A phenylalanine on a β-strand of the target, a DUF5655 domain-containing protein from unclassified Deltaproteobacteria, lay against three heavy-chain side chains of the starting antibody Fv. Nothing was measured in the laboratory: all structures and outcomes came from computational prediction.

Target sequence: MAKAQLIYYFKDYLNDEHYVLEQKIYKVEDLDKFPDGIKYSLILFDRKSKNKVLMDNHHPKSHHVHVGDKEFEYHFTNEPKLMQDFKKFVYQYMGVKL

Starting Fv: VH: QVQLVQSGAEVKKPGSSVKVSCKASGGSISFLIISWVRQAPGQGLEWMGWINPMLGKTNYAQKFQGRVIITADESSNTAYMELNSLKSEDTAVYYCAKYGNGEFEYGSYYVRQYGDIWGQGTMVTVSS VL: DIVLTQTPLSLPVSLGDQASISCRSSQSLVDIDGEEDLHWYLQKPGQSPKLLIYKVSNRASGVPDRFSGSGSGTDFTLKISRVEAEDLGVYFCSQETYSPRTTFGAGTKLELK

Modelled complex:
């Protein structure tokens, strides 16, 4: 099992439980699989339409963003920028201001 | 491991304000959700609100809405709780606490959203 | 506004006794995910509260196995199988709702007879 330490977690329900927000960031020691030393999953999920914005990185895929059924590569720099970009994607694609 | 150290005791007059600090060490405050809880002498615990610095989001208990301002300064790694329009009933020990972030155990991750590390407390006395 | 009612407010014991503390919620604590965010803290005199049990029945790190939590819905219990001197103090239950909003019970003072 890869060692991972959860360093940030937040979960919330928005707009009368219409949206589910869940955010996880882990510090990881396996730099061969996770060269930036982190693993994350940031999602805003629409419970009615099943639409979502999801940003994650997992082996063997690297950093990416899902918008609905589409997937794009994401250029990671650091955790504050990751969070800023997540808020932008959520606003742009779902109209939710975090 | 994260530690939270609070500012010293304060004596205030009714109608004034107090700002209590909560300095984190052993981790960046940007990753912490900091909750504020107070305890009047001989009484129970009363939640006041929290801040999520990563999202720039706060949440206040209804009783304190309009009187409390919770902030975080990432450059000093410090959270603050300011309580305005003080009354004698606000005499209490004020605690900051961080929510648990979870841990890896037996190939799974589980998450804690409750106060797992607490500051030492700050006595605020409001008297004429 | 969720209210947590603890009973008893004072619990005199002898060392070695079993102790049982109740926390009753004004409404069900089962959330949309089926989880119950009901927690227990111990506060010793002059100290900050310390977490004992999270999510009804899970012991926090370093908490001895003589502490156990149980319950569901609106009725929750903390048990100490054999009270030791270091267990004396005030026990609080707490709950968290989403957009976390915390409430605490009034506390139960565990003290020697």
């Amino acid at each position: 099992m890869a060692k991972a330490q959860l360093i940030y977690y937040f979960k919330d329900y928005l707009n009368d439980e219409h949206y589910v927000l869940e955010q996880k960031i882990y510090k990881v020691e396996d730099l061969d699989k996770f060269p930036d030393g982190i693993k994350y999953s940031l999602i805003l999920f629409d419970r009615k339409s099943k639409n979502k914005v999801l940003m994650d990185n997992h082996h063997p895929k690297s950093h990416h963003v899902h918008v609905g059924d589409k997937e794009f590569e994401y250029h990671f720099t650091n955790e504050p920028k990751l969070m800023q970009d997540f808020k932008k994607f959520v606003y742009q694609y779902m109209g939710v201001k975090l | 491991q994260v530690q939270l150290v609070q500012s010293g005791a304060e004596v205030k007059k009714p109608g004034s304000s107090v700002k209590v600090s909560c300095k984190a060490s052993g981790g960046s405050i940007s990753f912490l959700i900091i909750s504020w809880v107070r305890q009047a002498p001989g009484q129970g615990l009363e939640w006041m609100g929290w801040i999520n610095p990563m999202l720039g989001k706060t949440n206040y208990a209804q009783k304190f809405q309009g009187r409390v301002i919770i902030t975080a300064d990432e450059s000093s790694n410090t959270a603050y709780m300011e309580l305005n329009s003080l009354k004698s009933e606000d005499t209490a020990v004020y605690y900051c606490a961080k929510y648990g972030n979870g841990e890896f155990e037996y190939g799974s991750y589980y998450v804690r959203q409750y106060g797992d590390i607490w500051g030492q407390g700050t006595m605020v006395t409001v008297s004429s | 506004d969720i209210v947590l009612t603890q009973t008893p407010l004072s619990l005199p014991v002898s060392l070695g006794d079993q102790a049982s503390i109740s926390c009753r919620s004004s409404q069900s604590l089962v959330d949309i995910d089926g989880e119950e965010d009901l927690h227990w803290y111990l506060q010793k005199p002059g100290q900050s509260p310390k977490l004992l049990i999270y999510k009804v029945s899970n012991r926090a790190s370093g908490v001895p196995d003589r502490f156990s939590g149980s319950g569901s819905g609106t009725d929750f219990t903390l048990k100490i199988s054999r009270v030791e001197a270091e267990d004396l103090g005030v026990y609080f239950c707490s709950q968290e709702t989403y957009s976390p909003r915390t409430t605490f019970g009034a506390g139960t003072k565990l003290e020697l007879k």

Antibody residues carry the prefix H: (heavy) or L: (light) and are numbered sequentially along each chain. Unprefixed residues, including that phenylalanine, F10, belong to the target. Each variant was compared with the parent sequence, the best design up to that point.

L:D31N replaced a CDR-L1 aspartate that had no lasting target contact. Predicted binding was stronger, and the variant became the parent sequence. The asparagine made no contact either, but neighboring L:I32 now reached E17. Removing a negative charge may have eased the loop's approach to that glutamate.

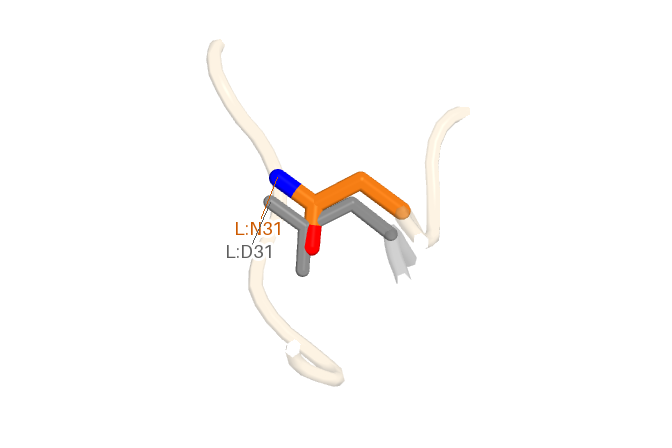
L:D31N, with no target residue near enough to draw; close-ups show old side chains in gray, new ones in orange and target residues in blue. Here and below, any dashes link polar atoms that lie close in one sampled model; the description keeps to bonds found in a majority of the models.

H:E103D shortened a CDR-H3 residue that lacked steady contact with the target. The mutation was predicted to be tolerated but brought no gain, and was not kept. The aspartate retained the charge and only grazed Q5.

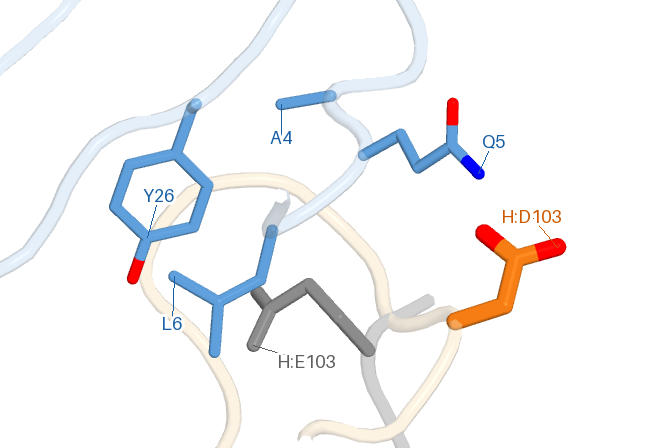
H:E103D with A4, Q5, L6 and Y26.

L:I32R altered the CDR-L1 isoleucine resting against Y13, E17 and R47. Predicted affinity was lower. The arginine formed a salt bridge with E17 but sat near R47, and CDR-L3 lost contacts with K11, D12 and Y13. Repulsion from R47 may have offset the new ion pair.

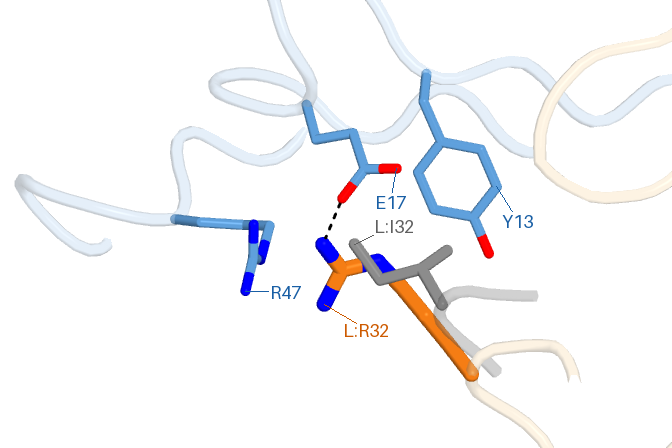
L:I32R with Y13, E17 and R47.

In CDR-H2, H:N52R replaced an asparagine that lay against Y8 and hydrogen-bonded to it. This was predicted to be severely damaging. No reliable binding mode emerged, so contacts could not be assigned; arginine was probably too long for this position.

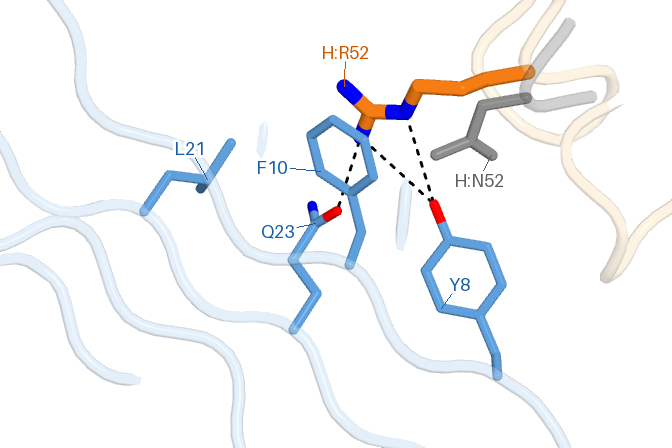
H:N52R with Y8, F10, L21 and Q23.

H:F31L changed the CDR-H1 ring that touched I7, Y8 and E79. Predicted binding weakened. Leucine retained only I7, suggesting that an aromatic ring was needed to span the strand and the helix.

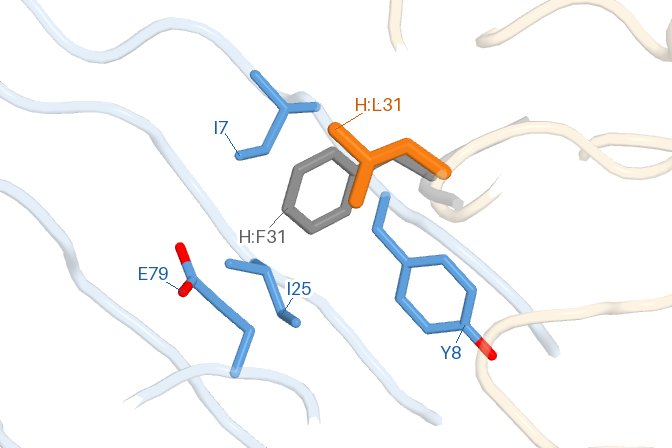
H:F31L with I7, Y8, I25 and E79.

H:S30R/F31Y changed the same phenylalanine along with the adjacent serine, which had no stable contact. Predicted affinity rose, and both mutations entered the parent sequence. H:R30 formed a salt bridge with E79 and leaned on P80, while H:Y31 kept I7 and Y8 and hydrogen-bonded to E79. Both plausibly suited the acidic helix, although their contributions were not separated.

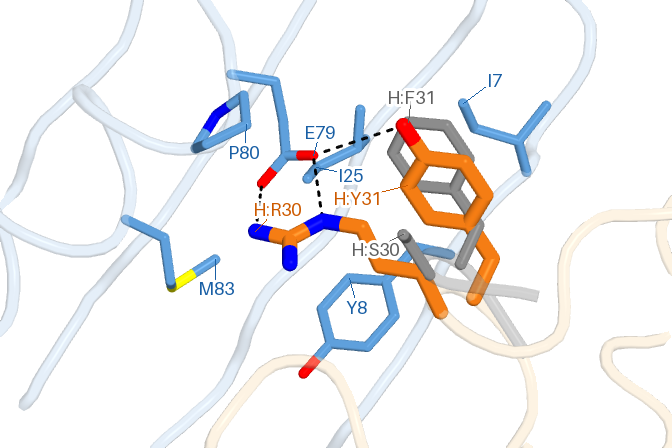
H:S30R/F31Y with I7, Y8, I25, E79, P80 and M83.

H:R30P/Y31M was combined with L:S99T, replacing both partners of E79 and a CDR-L3 serine with a backbone hydrogen bond to D12. Predicted binding was much weaker. The proline lost touch with the target, the methionine held only I7, and the threonine merely brushed D12 and Y13. Losing the grip on E79 probably mattered, but no single mutation could be blamed.

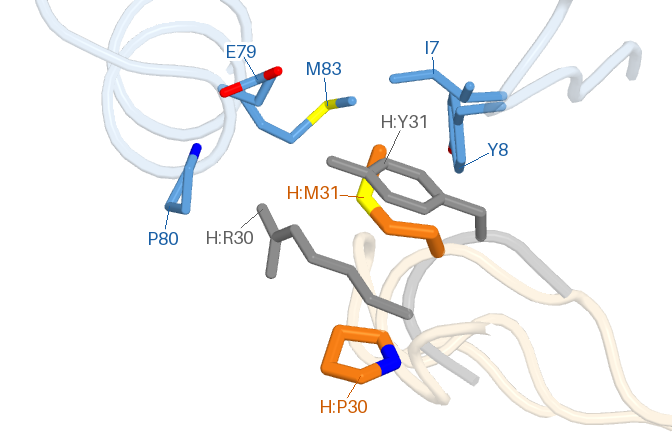
H:R30P/Y31M with I7, Y8, E79, P80 and M83.

H:R30H changed only the arginine that engaged E79 and P80. It was predicted to be damaging. Histidine still hydrogen-bonded to E79, but the salt bridge and the P80 contact disappeared, consistent with a preference for arginine's reach or charge.

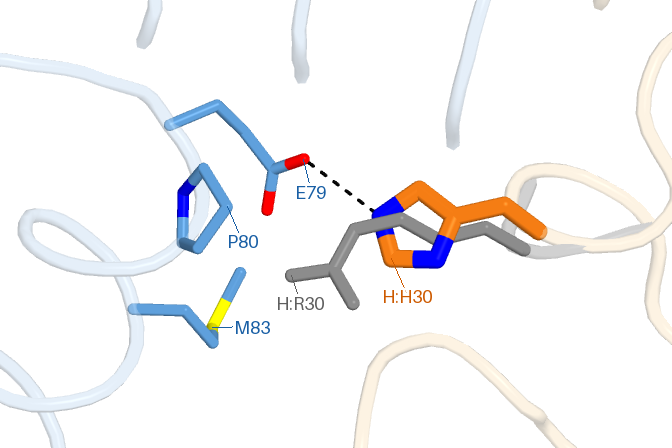
H:R30H with E79, P80 and M83.

L:Y98R replaced the CDR-L3 tyrosine lying against Y13 and E17. Predicted affinity was essentially unchanged, and the parent sequence stood. A new salt bridge to E17 apparently balanced the loss of the Y13 contact and of the bonds from H:K57 and L:S99 to D12.

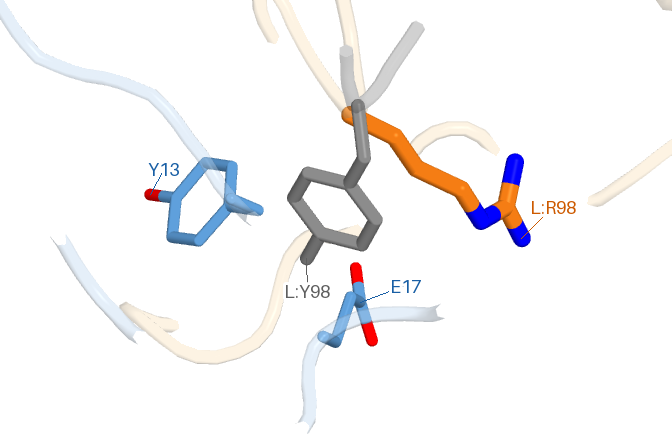
L:Y98R with Y13 and E17.

L:S99G/P100L altered the serine bonded to D12 and a proline that skimmed the same residue. The pair was predicted to be tolerated, without benefit, and was dropped. Glycine lost the hydrogen bond, while leucine reached F10 and CDR-H3 gained contacts with Y9, perhaps in compensation.

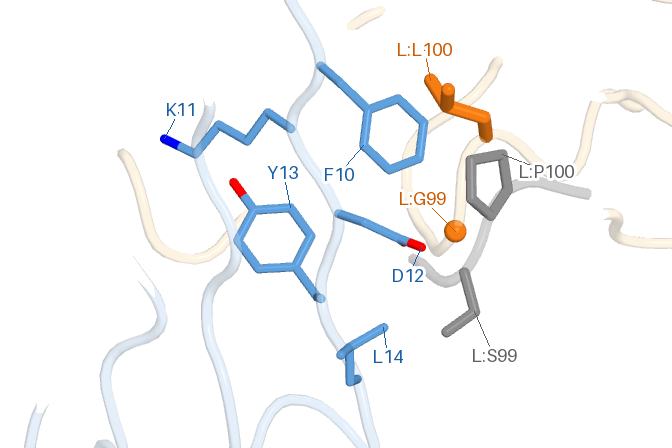
L:S99G/P100L with F10, K11, D12, Y13 and L14.

H:K57Y/E103R replaced a CDR-H2 lysine that touched F10 and paired with D12, and a glutamate now in marginal contact with Q5. Predicted binding was weaker. The tyrosine covered F10, D12 and L14 and hydrogen-bonded to D12, whereas the arginine found no steady partner. The lost salt bridge was a possible cause, though neither mutation was tested alone.

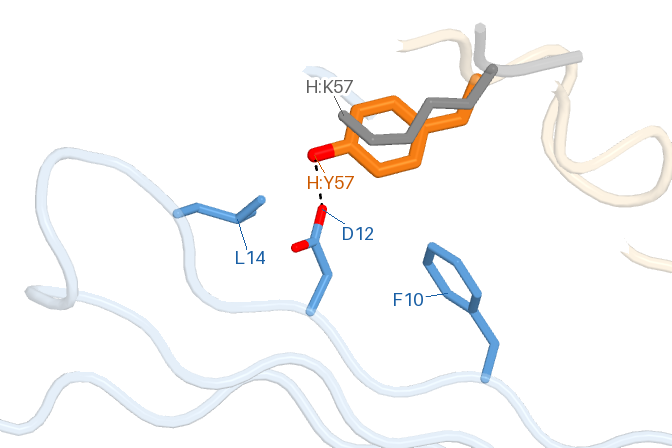
H:K57Y with F10, D12 and L14.

In H:L55I/G107R/S108P, the original CDR-H2 leucine contacted F10, Q23, M83 and K87, with a backbone hydrogen bond to K87; in CDR-H3, the glycine had no steady contact and the serine grazed L6. Predicted affinity stayed about level, and the mutations were not retained. Isoleucine kept only F10, and neither new CDR-H3 residue engaged the target. The contacts did not explain why these losses cost so little.

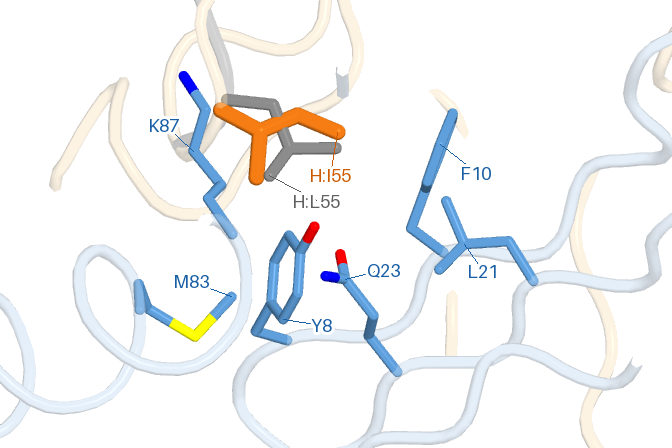
H:L55I with Y8, F10, L21, Q23, M83 and K87.

H:I33P/N52S with L:D33Q changed a CDR-H1 isoleucine against F10, the asparagine bonded to Y8, and a CDR-L1 aspartate that formed a salt bridge with K11 and a hydrogen bond with Y13. The combination was predicted to be highly damaging. The Fv shifted on the target: proline still met F10, but serine and glutamine scarcely reached Y8 and K11, and H:K57 lost its salt bridge to D12. Removing several polar anchors together probably loosened the pose.

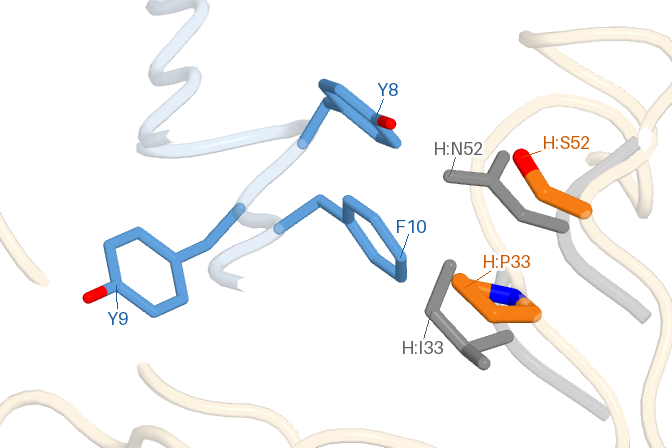
H:I33P/N52S with Y8, Y9 and F10.

H:L55E placed a charge at the leucine that spanned F10, Q23, M83 and K87. Predicted affinity fell. Glutamate gained a hydrogen bond to Q23 and a salt bridge to K87 but left F10 and M83. Since the isoleucine variant had held level, nonpolar cover of F10 seemed to matter most here.

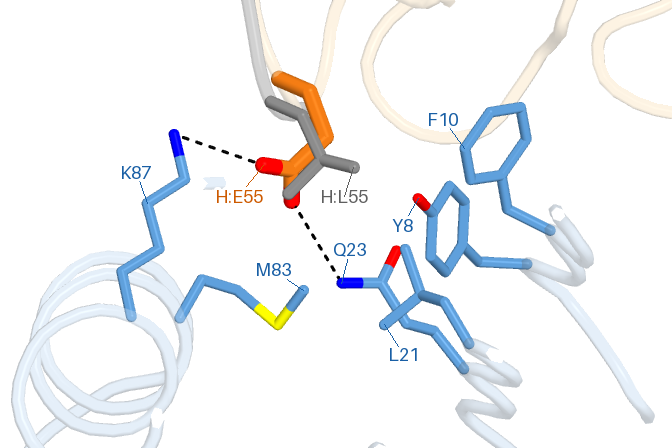
H:L55E with Y8, F10, L21, Q23, M83 and K87.

H:L32F/M54L/N101Q changed a CDR-H1 leucine with no lasting contact, a CDR-H2 methionine against Y8, E79 and M83, and a CDR-H3 asparagine that brushed L6, I7 and Y9. The combination was predicted to be advantageous and was adopted. H:L54 nestled against Y8, P80 and M83, while H:F32 and H:Q101 made no steady contact. H:R30 lost its salt bridge, H:K57 its F10 contact and L:S99 its bond to D12. Better nonpolar packing or an indirect effect on loop shape may have contributed, but the gain could not be assigned to one mutation.

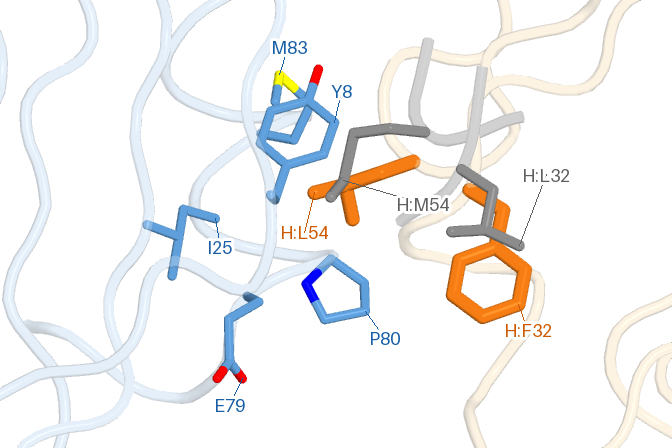
H:L32F/M54L with Y8, I25, E79, P80 and M83.

This last variant was the best overall, carrying H:S30R/F31Y/L32F/M54L/N101Q and L:D31N, with predicted binding far stronger than at the start. In its confidently modelled interface, CDR-H3 lay along the target's first strand, with H:E103 and H:E105 making backbone hydrogen bonds to K3, A4 and L6.

Final Fv: VH: QVQLVQSGAEVKKPGSSVKVSCKASGGSIRYFIISWVRQAPGQGLEWMGWINPLLGKTNYAQKFQGRVIITADESSNTAYMELNSLKSEDTAVYYCAKYGQGEFEYGSYYVRQYGDIWGQGTMVTVSS VL: DIVLTQTPLSLPVSLGDQASISCRSSQSLVNIDGEEDLHWYLQKPGQSPKLLIYKVSNRASGVPDRFSGSGSGTDFTLKISRVEAEDLGVYFCSQETYSPRTTFGAGTKLELK

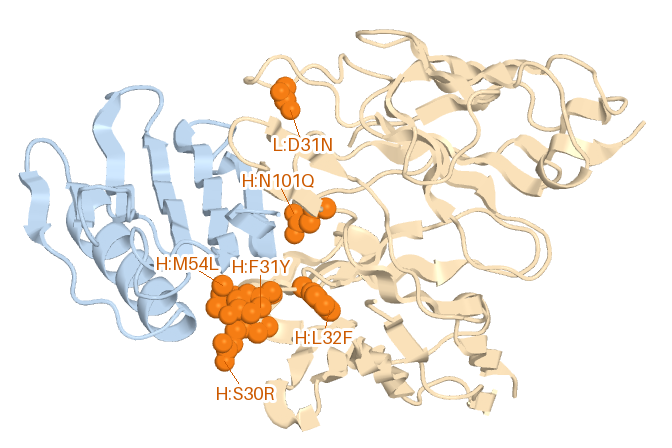
The final complex, with the target in pale blue, the Fv in pale orange and side chains that differ from the start as orange spheres.

Overall, the predictions favored nonpolar cover of F10 by H:I33, H:W50 and H:L55, and of Y8, P80 and M83 by H:L54. They favored an aromatic H:31 across I7, Y8 and E79, arginine at H:30 beside E79 and P80, and a compact asparagine at H:52 bonded to Y8. The best design also kept complementary charges, H:K57 for D12 and L:D33 for K11, with neutral residues at L:31 and L:32 near E17 and R47. The changes to avoid were a long, charged side chain at H:52, an aliphatic one at H:31, an acid at H:55 and a positive charge beside R47. A new salt bridge was not predicted to help where it came at the expense of existing packing.